Designing a minibinder against acetyl-CoA carboxylase

How can a small helical protein cover a surface that is both charged and greasy? This site on acetyl-CoA carboxylase combines a loop rich in lysine and arginine, strands bearing hydrophobic side chains, and a flanking helix. Covering the nonpolar groups releases water favorably, whereas covering the charges costs them their hydration.

The target, possibly a single domain of the enzyme: MNSDKEAALINERIDASFKRLPNTRYQINVVFNHYSKDFNFLMYVAHPKKRSRSIPLHTVETDDLVYLESLIKRIKAHTQLTITYTGFVGEKWPSDLQPIQKTSAVGDDTQYLKEKKRGN

The starting binder, of 71 residues: MSDDELDKLLYYYEDQMEKLWLQGKITPEARARFERLLRRYERIIEEVKDEDLKEIAKMFGKFVKSAVLNQ

The predicted pose of the binder on its target:
Amino acid sequence: MNSDKEAALINERIDASFKRLPNTRYQINVVFNHYSKDFNFLMYVAHPKKRSRSIPLHTVETDDLVYLESLIKRIKAHTQLTITYTGFVGEKWPSDLQPIQKTSAVGDDTQYLKEKKRGN
Amino acid sequence: MSDDELDKLLYYYEDQMEKLWLQGKITPEARARFERLLRRYERIIEEVKDEDLKEIAKMFGKFVKSAVLNQ
């Protein structure tokens, strides 16, 4: 699948999941699974009176950061939602060598998909 | 059942289905278990009165099905 088609699919699913519900926070989370070599896109949906949820949007079956960067550019052109990154400690964007993930502590972020519960 | 109790029940099924998604590999046994979980989850959604919770749960069901079965 080329990056145009994959970005269009992700953007369609972002729109379908972003219902703009009252008192509800939405953000996109991109999780790099180093074990399965893929990027998982999720919509994080948080409301103070309901359990927070991570809705799976799409799995991108590559570990190519150049390809990911092209997808993110198209997604940022489509949505104003915050995009956060998990599992990218030590990884940098190919275009400007800026760190992908902001982190306050060193950790194994690949455990997010294996161990971490939704809604934290 | 109250919507708070239904929310807890939905979360339990969501967690179970997410674990199957994160296994990355679909055996016939895992597929059968996922489909049972999804059917129960969908029935619980029908009992939810809070329209926002119901909409969130419907979206989860739709996308987790795609995520599990399209691997």

All structures and changes in binding described here come from computation, with no experiment behind them. The binder meets the target mainly through its first and third helices. Each step mutates the running best and is compared with it.

1. The first mutation is Y11E, in helix 1, where the binder's Tyr11 rests against the target's Arg51. The variant ranks better and becomes the running best. Glu11 still lies along Arg51 and now forms a salt bridge with it, as do the binder's Asp7 and Glu14, although its Glu55 loses packing against the target's Lys19. The likely benefit is a cluster of carboxylates around one positive side chain.

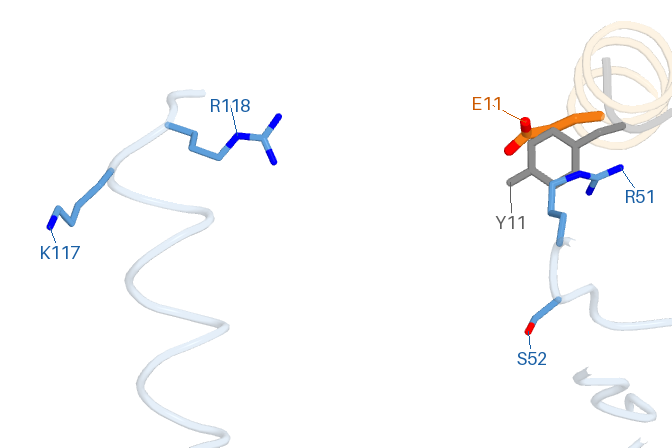
Y11E, with the old side chain in gray, the new one in orange, and the target's Arg51, Ser52, Lys117 and Arg118 in blue. In every panel, a dashed line is a polar contact in that particular model; the text follows the consensus of the predictions, so the two can differ.

2. E11D removes one methylene from the glutamate that pairs with the target's Arg51. It scores below the running best, so Glu11 stays. Asp11 keeps both the packing and the salt bridge, leaving the difference unexplained by the contacts; perhaps the longer side chain reaches the arginine with less strain.

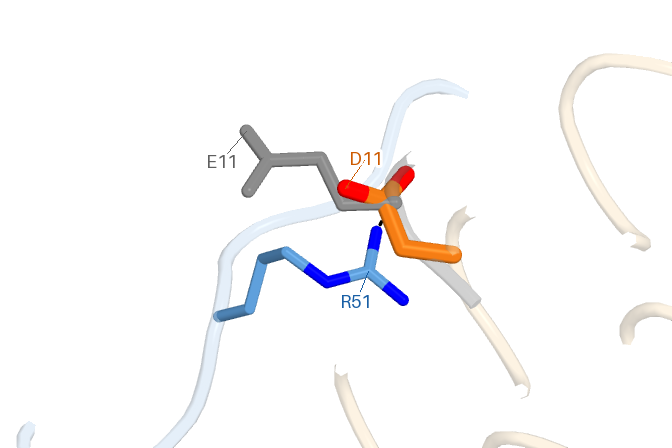
E11D beside the target's Arg51.

3. K62V/S66N alters helix 3, where Lys62 has no lasting contact with the target and Ser66 only grazes the target's Arg13. The pair is predicted to be advantageous, and both mutations are carried forward. Val62 and Asn66 engage the target no more than their predecessors did. Removing a positive charge near a basic surface may help, but neither mutation can be credited alone.

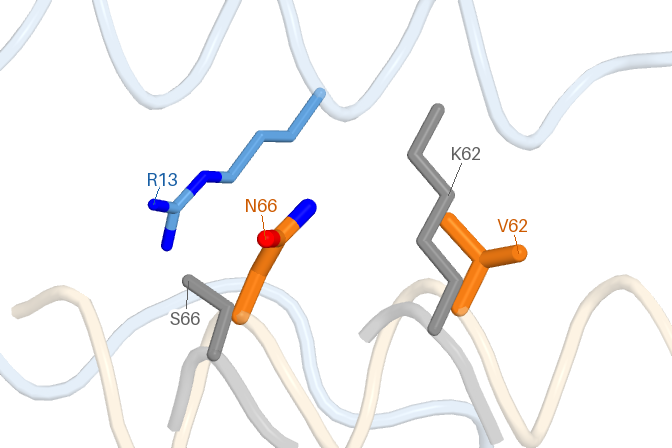
K62V/S66N with the target's Arg13.

4. In L22Q/L53W, the binder gives up Leu22, which brushes the target's Asn40, and Leu53, which leans on the target's Lys50. The result ranks far worse and is set aside. Gln22 finds no steady partner, while Trp53 spreads across the target's Lys50, Arg51 and Arg53. The binder moves, and its Asp50 loses a salt bridge to Lys50. The indole may be too bulky here, though Gln22 could share the blame.

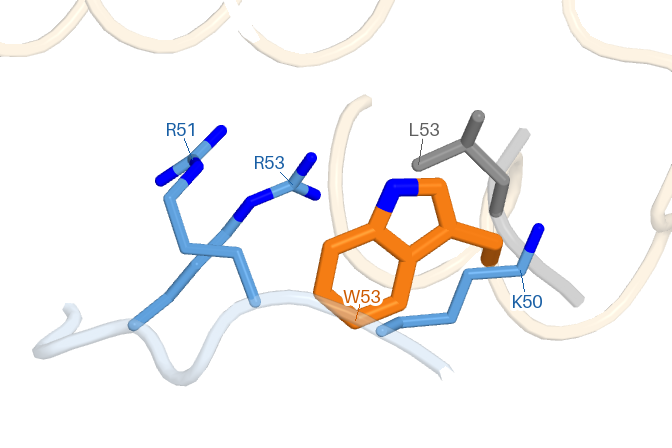
L53W among the target's Lys50, Arg51 and Arg53.

5. Q71L replaces the binder's last residue, a glutamine in marginal contact with the target's Leu9. This mutation is predicted to be damaging, and Gln71 is retained. Leu71 makes no persistent contact, so the interface offers little explanation. A nonpolar side chain on an exposed tail may simply have nothing to bury itself against.

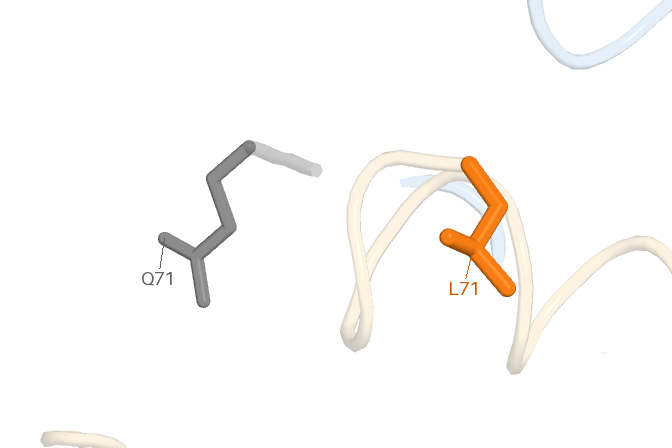
Q71L, with the old binder laid onto the new pose and no target residue near enough to draw.

6. Next comes D7N/D52E. Asp7 forms salt bridges with the target's Arg51 and Arg53 and a backbone hydrogen bond with Arg51, while Asp52 skims the target's His47 and Lys50. The variant scores far below the running best. In a shifted arrangement, Asn7 hydrogen-bonds to the target's Lys50 and the backbone of Lys49, and Glu52 to His47. Salt bridges are reshuffled, with the binder's Glu14 trading Arg51 for Lys50. Losing the charge at position 7 is a plausible cause, but this step does not isolate it.

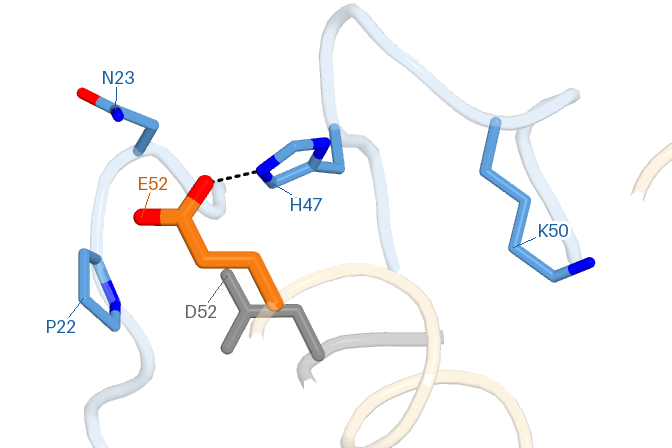
D52E with the target's Pro22, Asn23, His47 and Lys50.

7. D7L changes Asp7 alone, putting a hydrocarbon in place of the carboxylate that spans the target's Arg51 and Arg53. It is predicted to destabilize the complex greatly, and Asp7 stays. Leu7 settles against the target's Lys50, the binder again slides, and its Trp21 loses contact with the target's Asn40 and Leu42. Similar rearrangements with a polar and a nonpolar replacement suggest that the negative charge holds helix 1 in register.

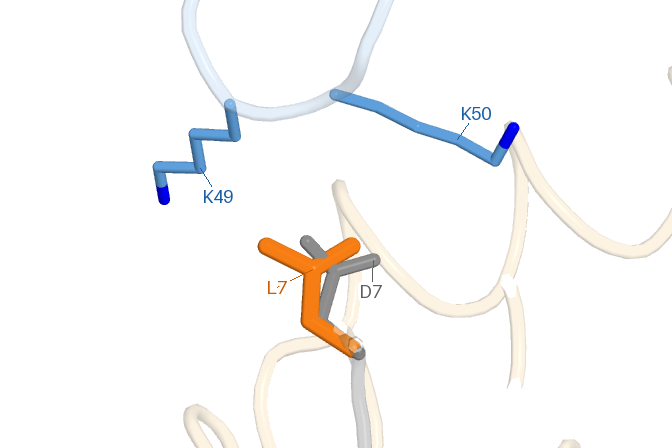
D7L near the target's Lys49 and Lys50, with the old binder laid onto the new pose.

8. E14Q/W21F acts on helix 1. Glu14 pairs with the target's Arg51 and Arg53; Trp21 covers the target's Asn40, Leu42 and Pro56 and hydrogen-bonds to Thr59. The double mutant ranks far worse. Gln14 offers only a hydrogen bond to Arg53, and Phe21, smaller and lacking the indole NH, scarcely reaches Thr59. Charge pairing and surface burial are lost together, so their costs cannot be separated.

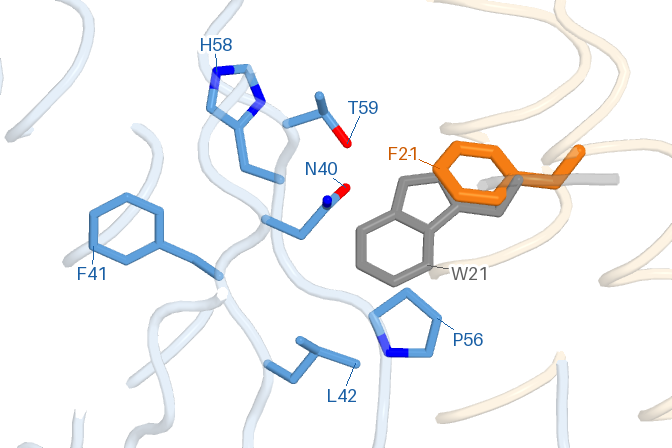
W21F with the target's Asn40, Leu42, Pro56 and Thr59 among the surrounding residues.

9. F63R puts a charge in helix 3, where Phe63 contacts Arg13, Ala16 and Ser17 of the target's helix and Ile55 and Leu57 of its strand. The variant scores below the running best. Arg63 hydrogen-bonds to the target's backbone at Pro56 and Leu57, but it also lies close to Arg13. Repulsion between the arginines, with a long side chain still to accommodate, probably outweighs the new bonds.

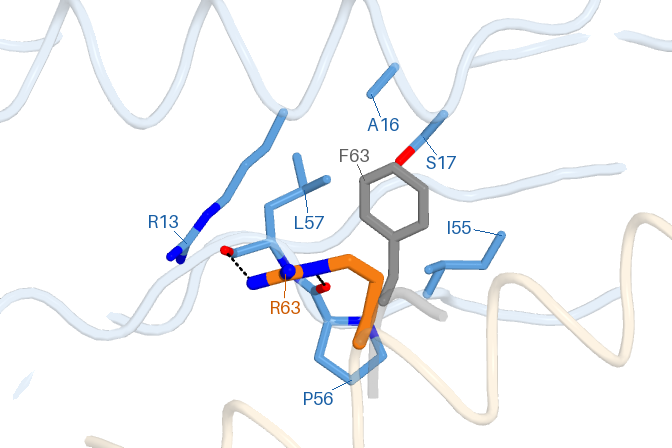
F63R amid the target's Arg13, Ala16, Ser17, Ile55, Pro56 and Leu57.

10. D7G/D15P replaces Asp7, the partner of the target's Arg51 and Arg53, and Asp15, which has no regular contact across the interface. The combination is predicted to be severely damaging. No reliable placement of the binder emerges, so new contacts cannot be described. Glycine removes the charge and loosens the backbone, while proline lacks the amide hydrogen that a helix uses; either could undermine helix 1.

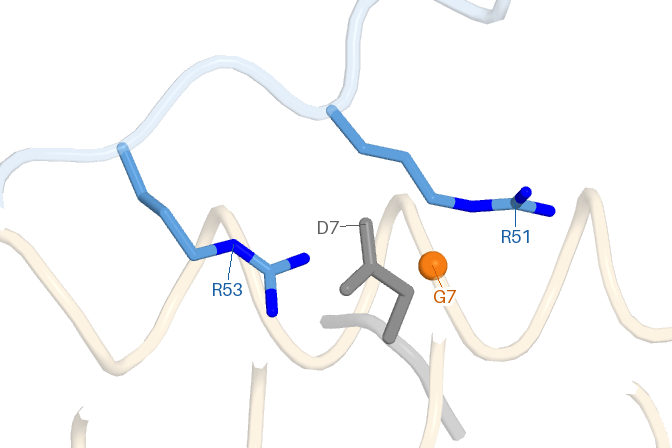
D7G with the target's Arg51 and Arg53.

11. With L22T/N70E, the residues exchanged are Leu22, at the fringe of the target's Asn40, and Asn70, which makes a backbone hydrogen bond with the target's Arg13. This step ranks far worse and is dropped. Neither new residue holds a target contact. The binder's Trp21 also loses the target's Asn40 and Thr59, and its Phe60 loses Pro56. A β-branched threonine might disturb the helix beside Trp21, but the lost bond at position 70 may matter as much.

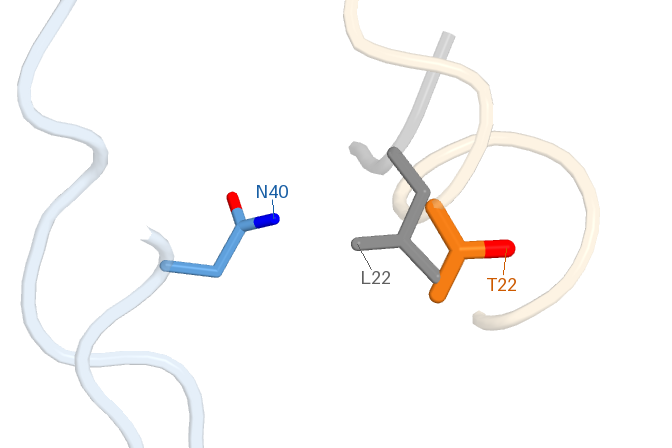
L22T near the target's Asn40.

12. F63T substitutes a small polar residue for the ring that lies between the target's helix (Arg13, Ala16, Ser17) and strand (Ile55, Leu57). It is predicted to be tolerated, ranking about level, and the running best is unchanged. Thr63 keeps only the strand contacts, while the binder's Asn66 gains a backbone hydrogen bond with Arg13. For all its contacts, the phenyl ring apparently brings little net benefit.

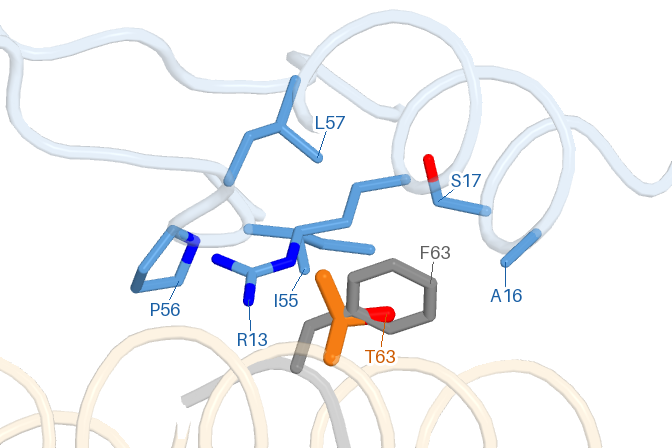
F63T amid the target's Arg13, Ala16, Ser17, Ile55, Pro56 and Leu57.

13. One helical turn away, F60V shortens a residue that sits on the target's Ile55 and Pro56. The mutation is predicted to destabilize the complex, so Phe60 remains. Val60 reaches Ile55 alone, and a new contact between the binder's Met59 and the target's Val45 does not seem to compensate. Aromatic rings stack well on proline, which may be what valine cannot replace.

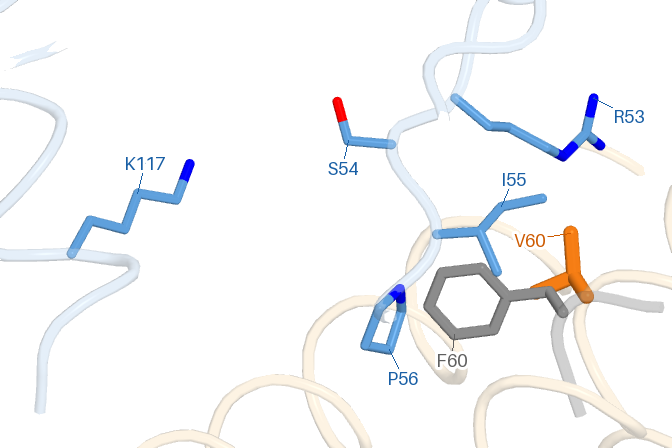
F60V with the target's Arg53, Ser54, Ile55, Pro56 and Lys117.

14. W21S exchanges the indole that lies over the target's Asn40, Leu42 and Pro56, and bonds to Thr59, for a short hydroxyl side chain. The variant scores far below the running best. Ser21 makes no sustained contact with the target. This single mutation isolates position 21 as step 8 could not, and suggests that tryptophan's broad surface and hydrogen bond make it an anchor.

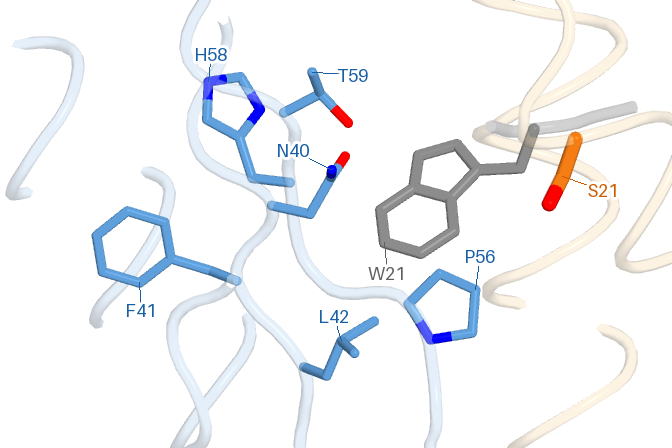
W21S facing the target's Asn40, Phe41, Leu42, Pro56, His58 and Thr59.

15. N66E introduces an acid where Asn66 lightly touches the target's Arg13. It ranks worse, and Asn66 is kept. Glu66 stays at the edge of Arg13 without forming a salt bridge, while the binder's Trp21 loses its bond to the target's Thr59 and its Val64 leaves Pro56. An opposite charge nearby is apparently not enough when the groups do not pair.

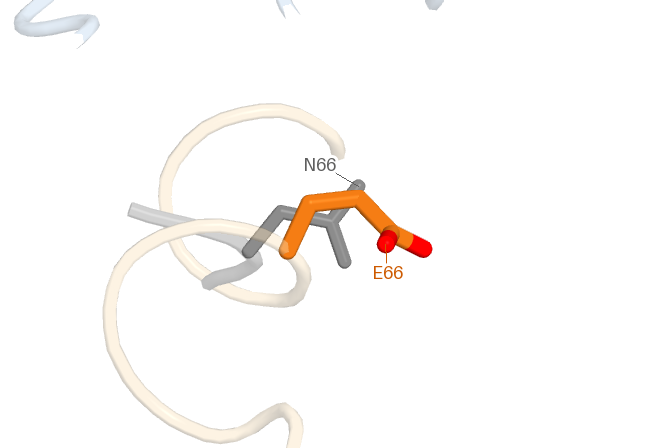
N66E, with the old binder laid onto the new pose and no target residue close enough to show.

16. F63G removes altogether the side chain that meets the target's Arg13, Ala16, Ser17, Ile55 and Leu57. This mutation is predicted to stabilize the complex greatly, and it gives the new running best. Gly63 itself has only glancing contacts, but the binder's Met59 now reaches the target's Tyr26, and its Phe60 adds Arg53 and Ser54. Glycine usually costs helix stability, yet here it probably lets helix 3 seat more closely. That reading fits the series: arginine is bulky and repelled, while threonine may free only enough room to offset its lost contacts.

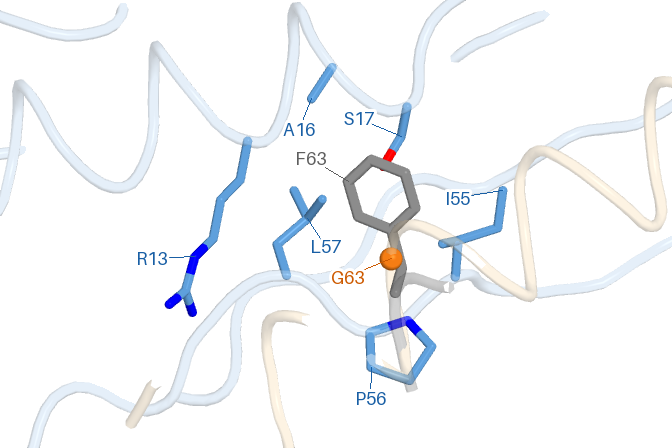
F63G amid the target's Arg13, Ala16, Ser17, Ile55, Pro56 and Leu57.

17. I56F/V62K enlarges Ile56, nestled among the target's Leu21, Val45, His47, Lys50 and Arg53, and restores lysine in place of Val62, which now rests on the target's Ala16. The pair ranks far worse and is not kept. Phe56 retains those neighbors and adds the target's Thr24, but Lys62 hardly meets Ala16, and the binder's Phe60 loses Arg53. The larger ring may prop the helix away, or lysine may suit its position poorly; the two effects are confounded.

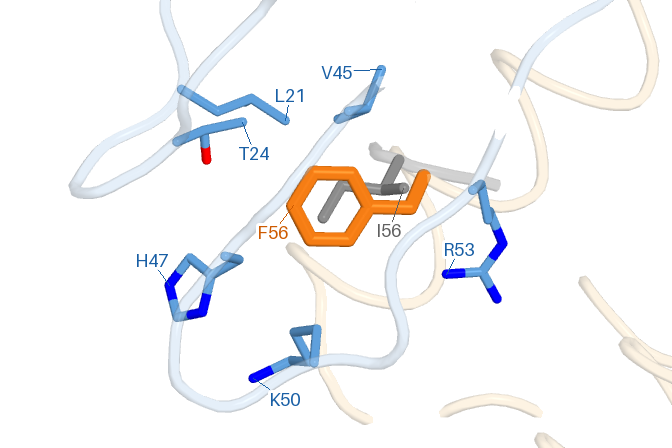
I56F among the target's Leu21, Thr24, Val45, His47, Lys50 and Arg53.

18. E55R reverses the charge of Glu55, which contacts the target's Leu21 and forms a salt bridge with its Lys19. The variant scores about the same as the running best, which keeps Glu55. Arg55 touches Leu21 but no longer Lys19. This salt bridge seems to contribute little, perhaps because water competes well for charges at the rim of an interface.

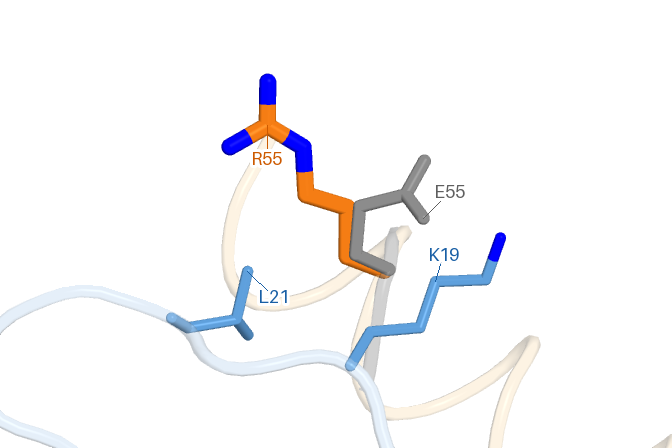
E55R beside the target's Lys19 and Leu21.

19. A57L adds bulk to helix 3 where Ala57 just reaches the target's Arg53. The mutation is predicted to be damaging, and Ala57 stays. Leu57 presses against Arg53, but the binder's Ile56 loses the target's Lys50 and Arg53, and its Met59 loses Tyr26. The added contact probably comes at the expense of its neighbors' fit.

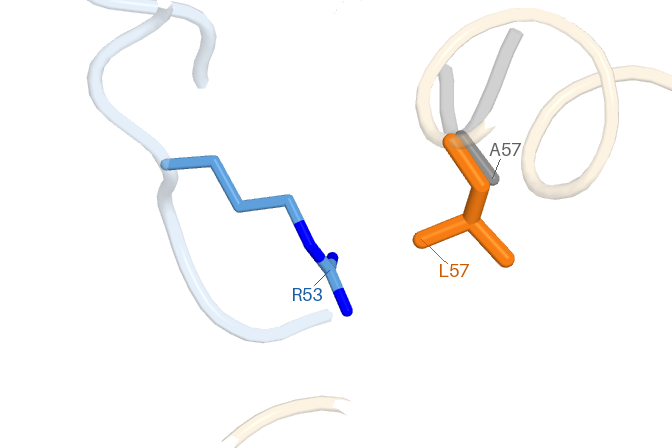
A57L next to the target's Arg53.

The best design overall is that of step 16. It carries Y11E/K62V/F63G/S66N, ranks far better than the start, and has a confidently predicted interface.

Its sequence: MSDDELDKLLEYYEDQMEKLWLQGKITPEARARFERLLRRYERIIEEVKDEDLKEIAKMFGVGVKNAVLNQ

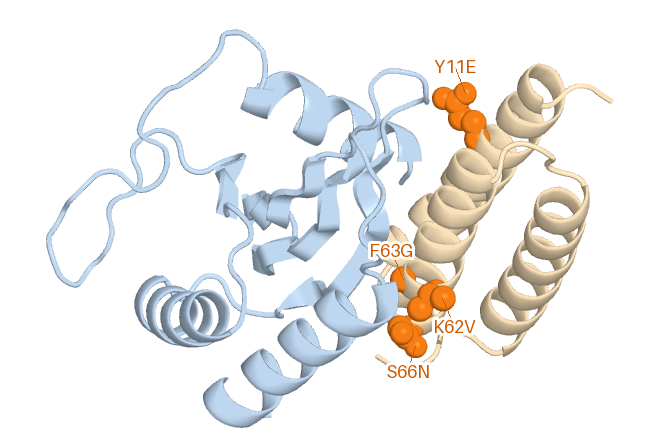
The whole final complex, with the target in pale blue, the binder in pale orange, and the side chains that differ from the start as orange spheres.

On helix 1, the predictions favor acids facing the target's Arg51 and Arg53: aspartate at binder position 7 and glutamate, in preference to aspartate or tyrosine, at 11. Glu14 joins this cluster, though it is never mutated alone. They also favor tryptophan at 21, covering the target's Asn40, Leu42 and Pro56 and bonding to Thr59.

On helix 3, they favor a close hydrophobic fit, with phenylalanine at 60 over the target's Ile55 and Pro56, glycine at 63, alanine rather than leucine at 57, and asparagine rather than glutamate at 66. Support for the binder's Leu22, Leu53, Ile56, Val62 and Asn70 comes only from paired mutations, while position 55 tolerates either charge. The predictions argue against neutralizing the acidic cluster, shrinking Trp21 or Phe60, placing a positive charge beside the target's Arg13, and adding bulk where helix 3 approaches the target.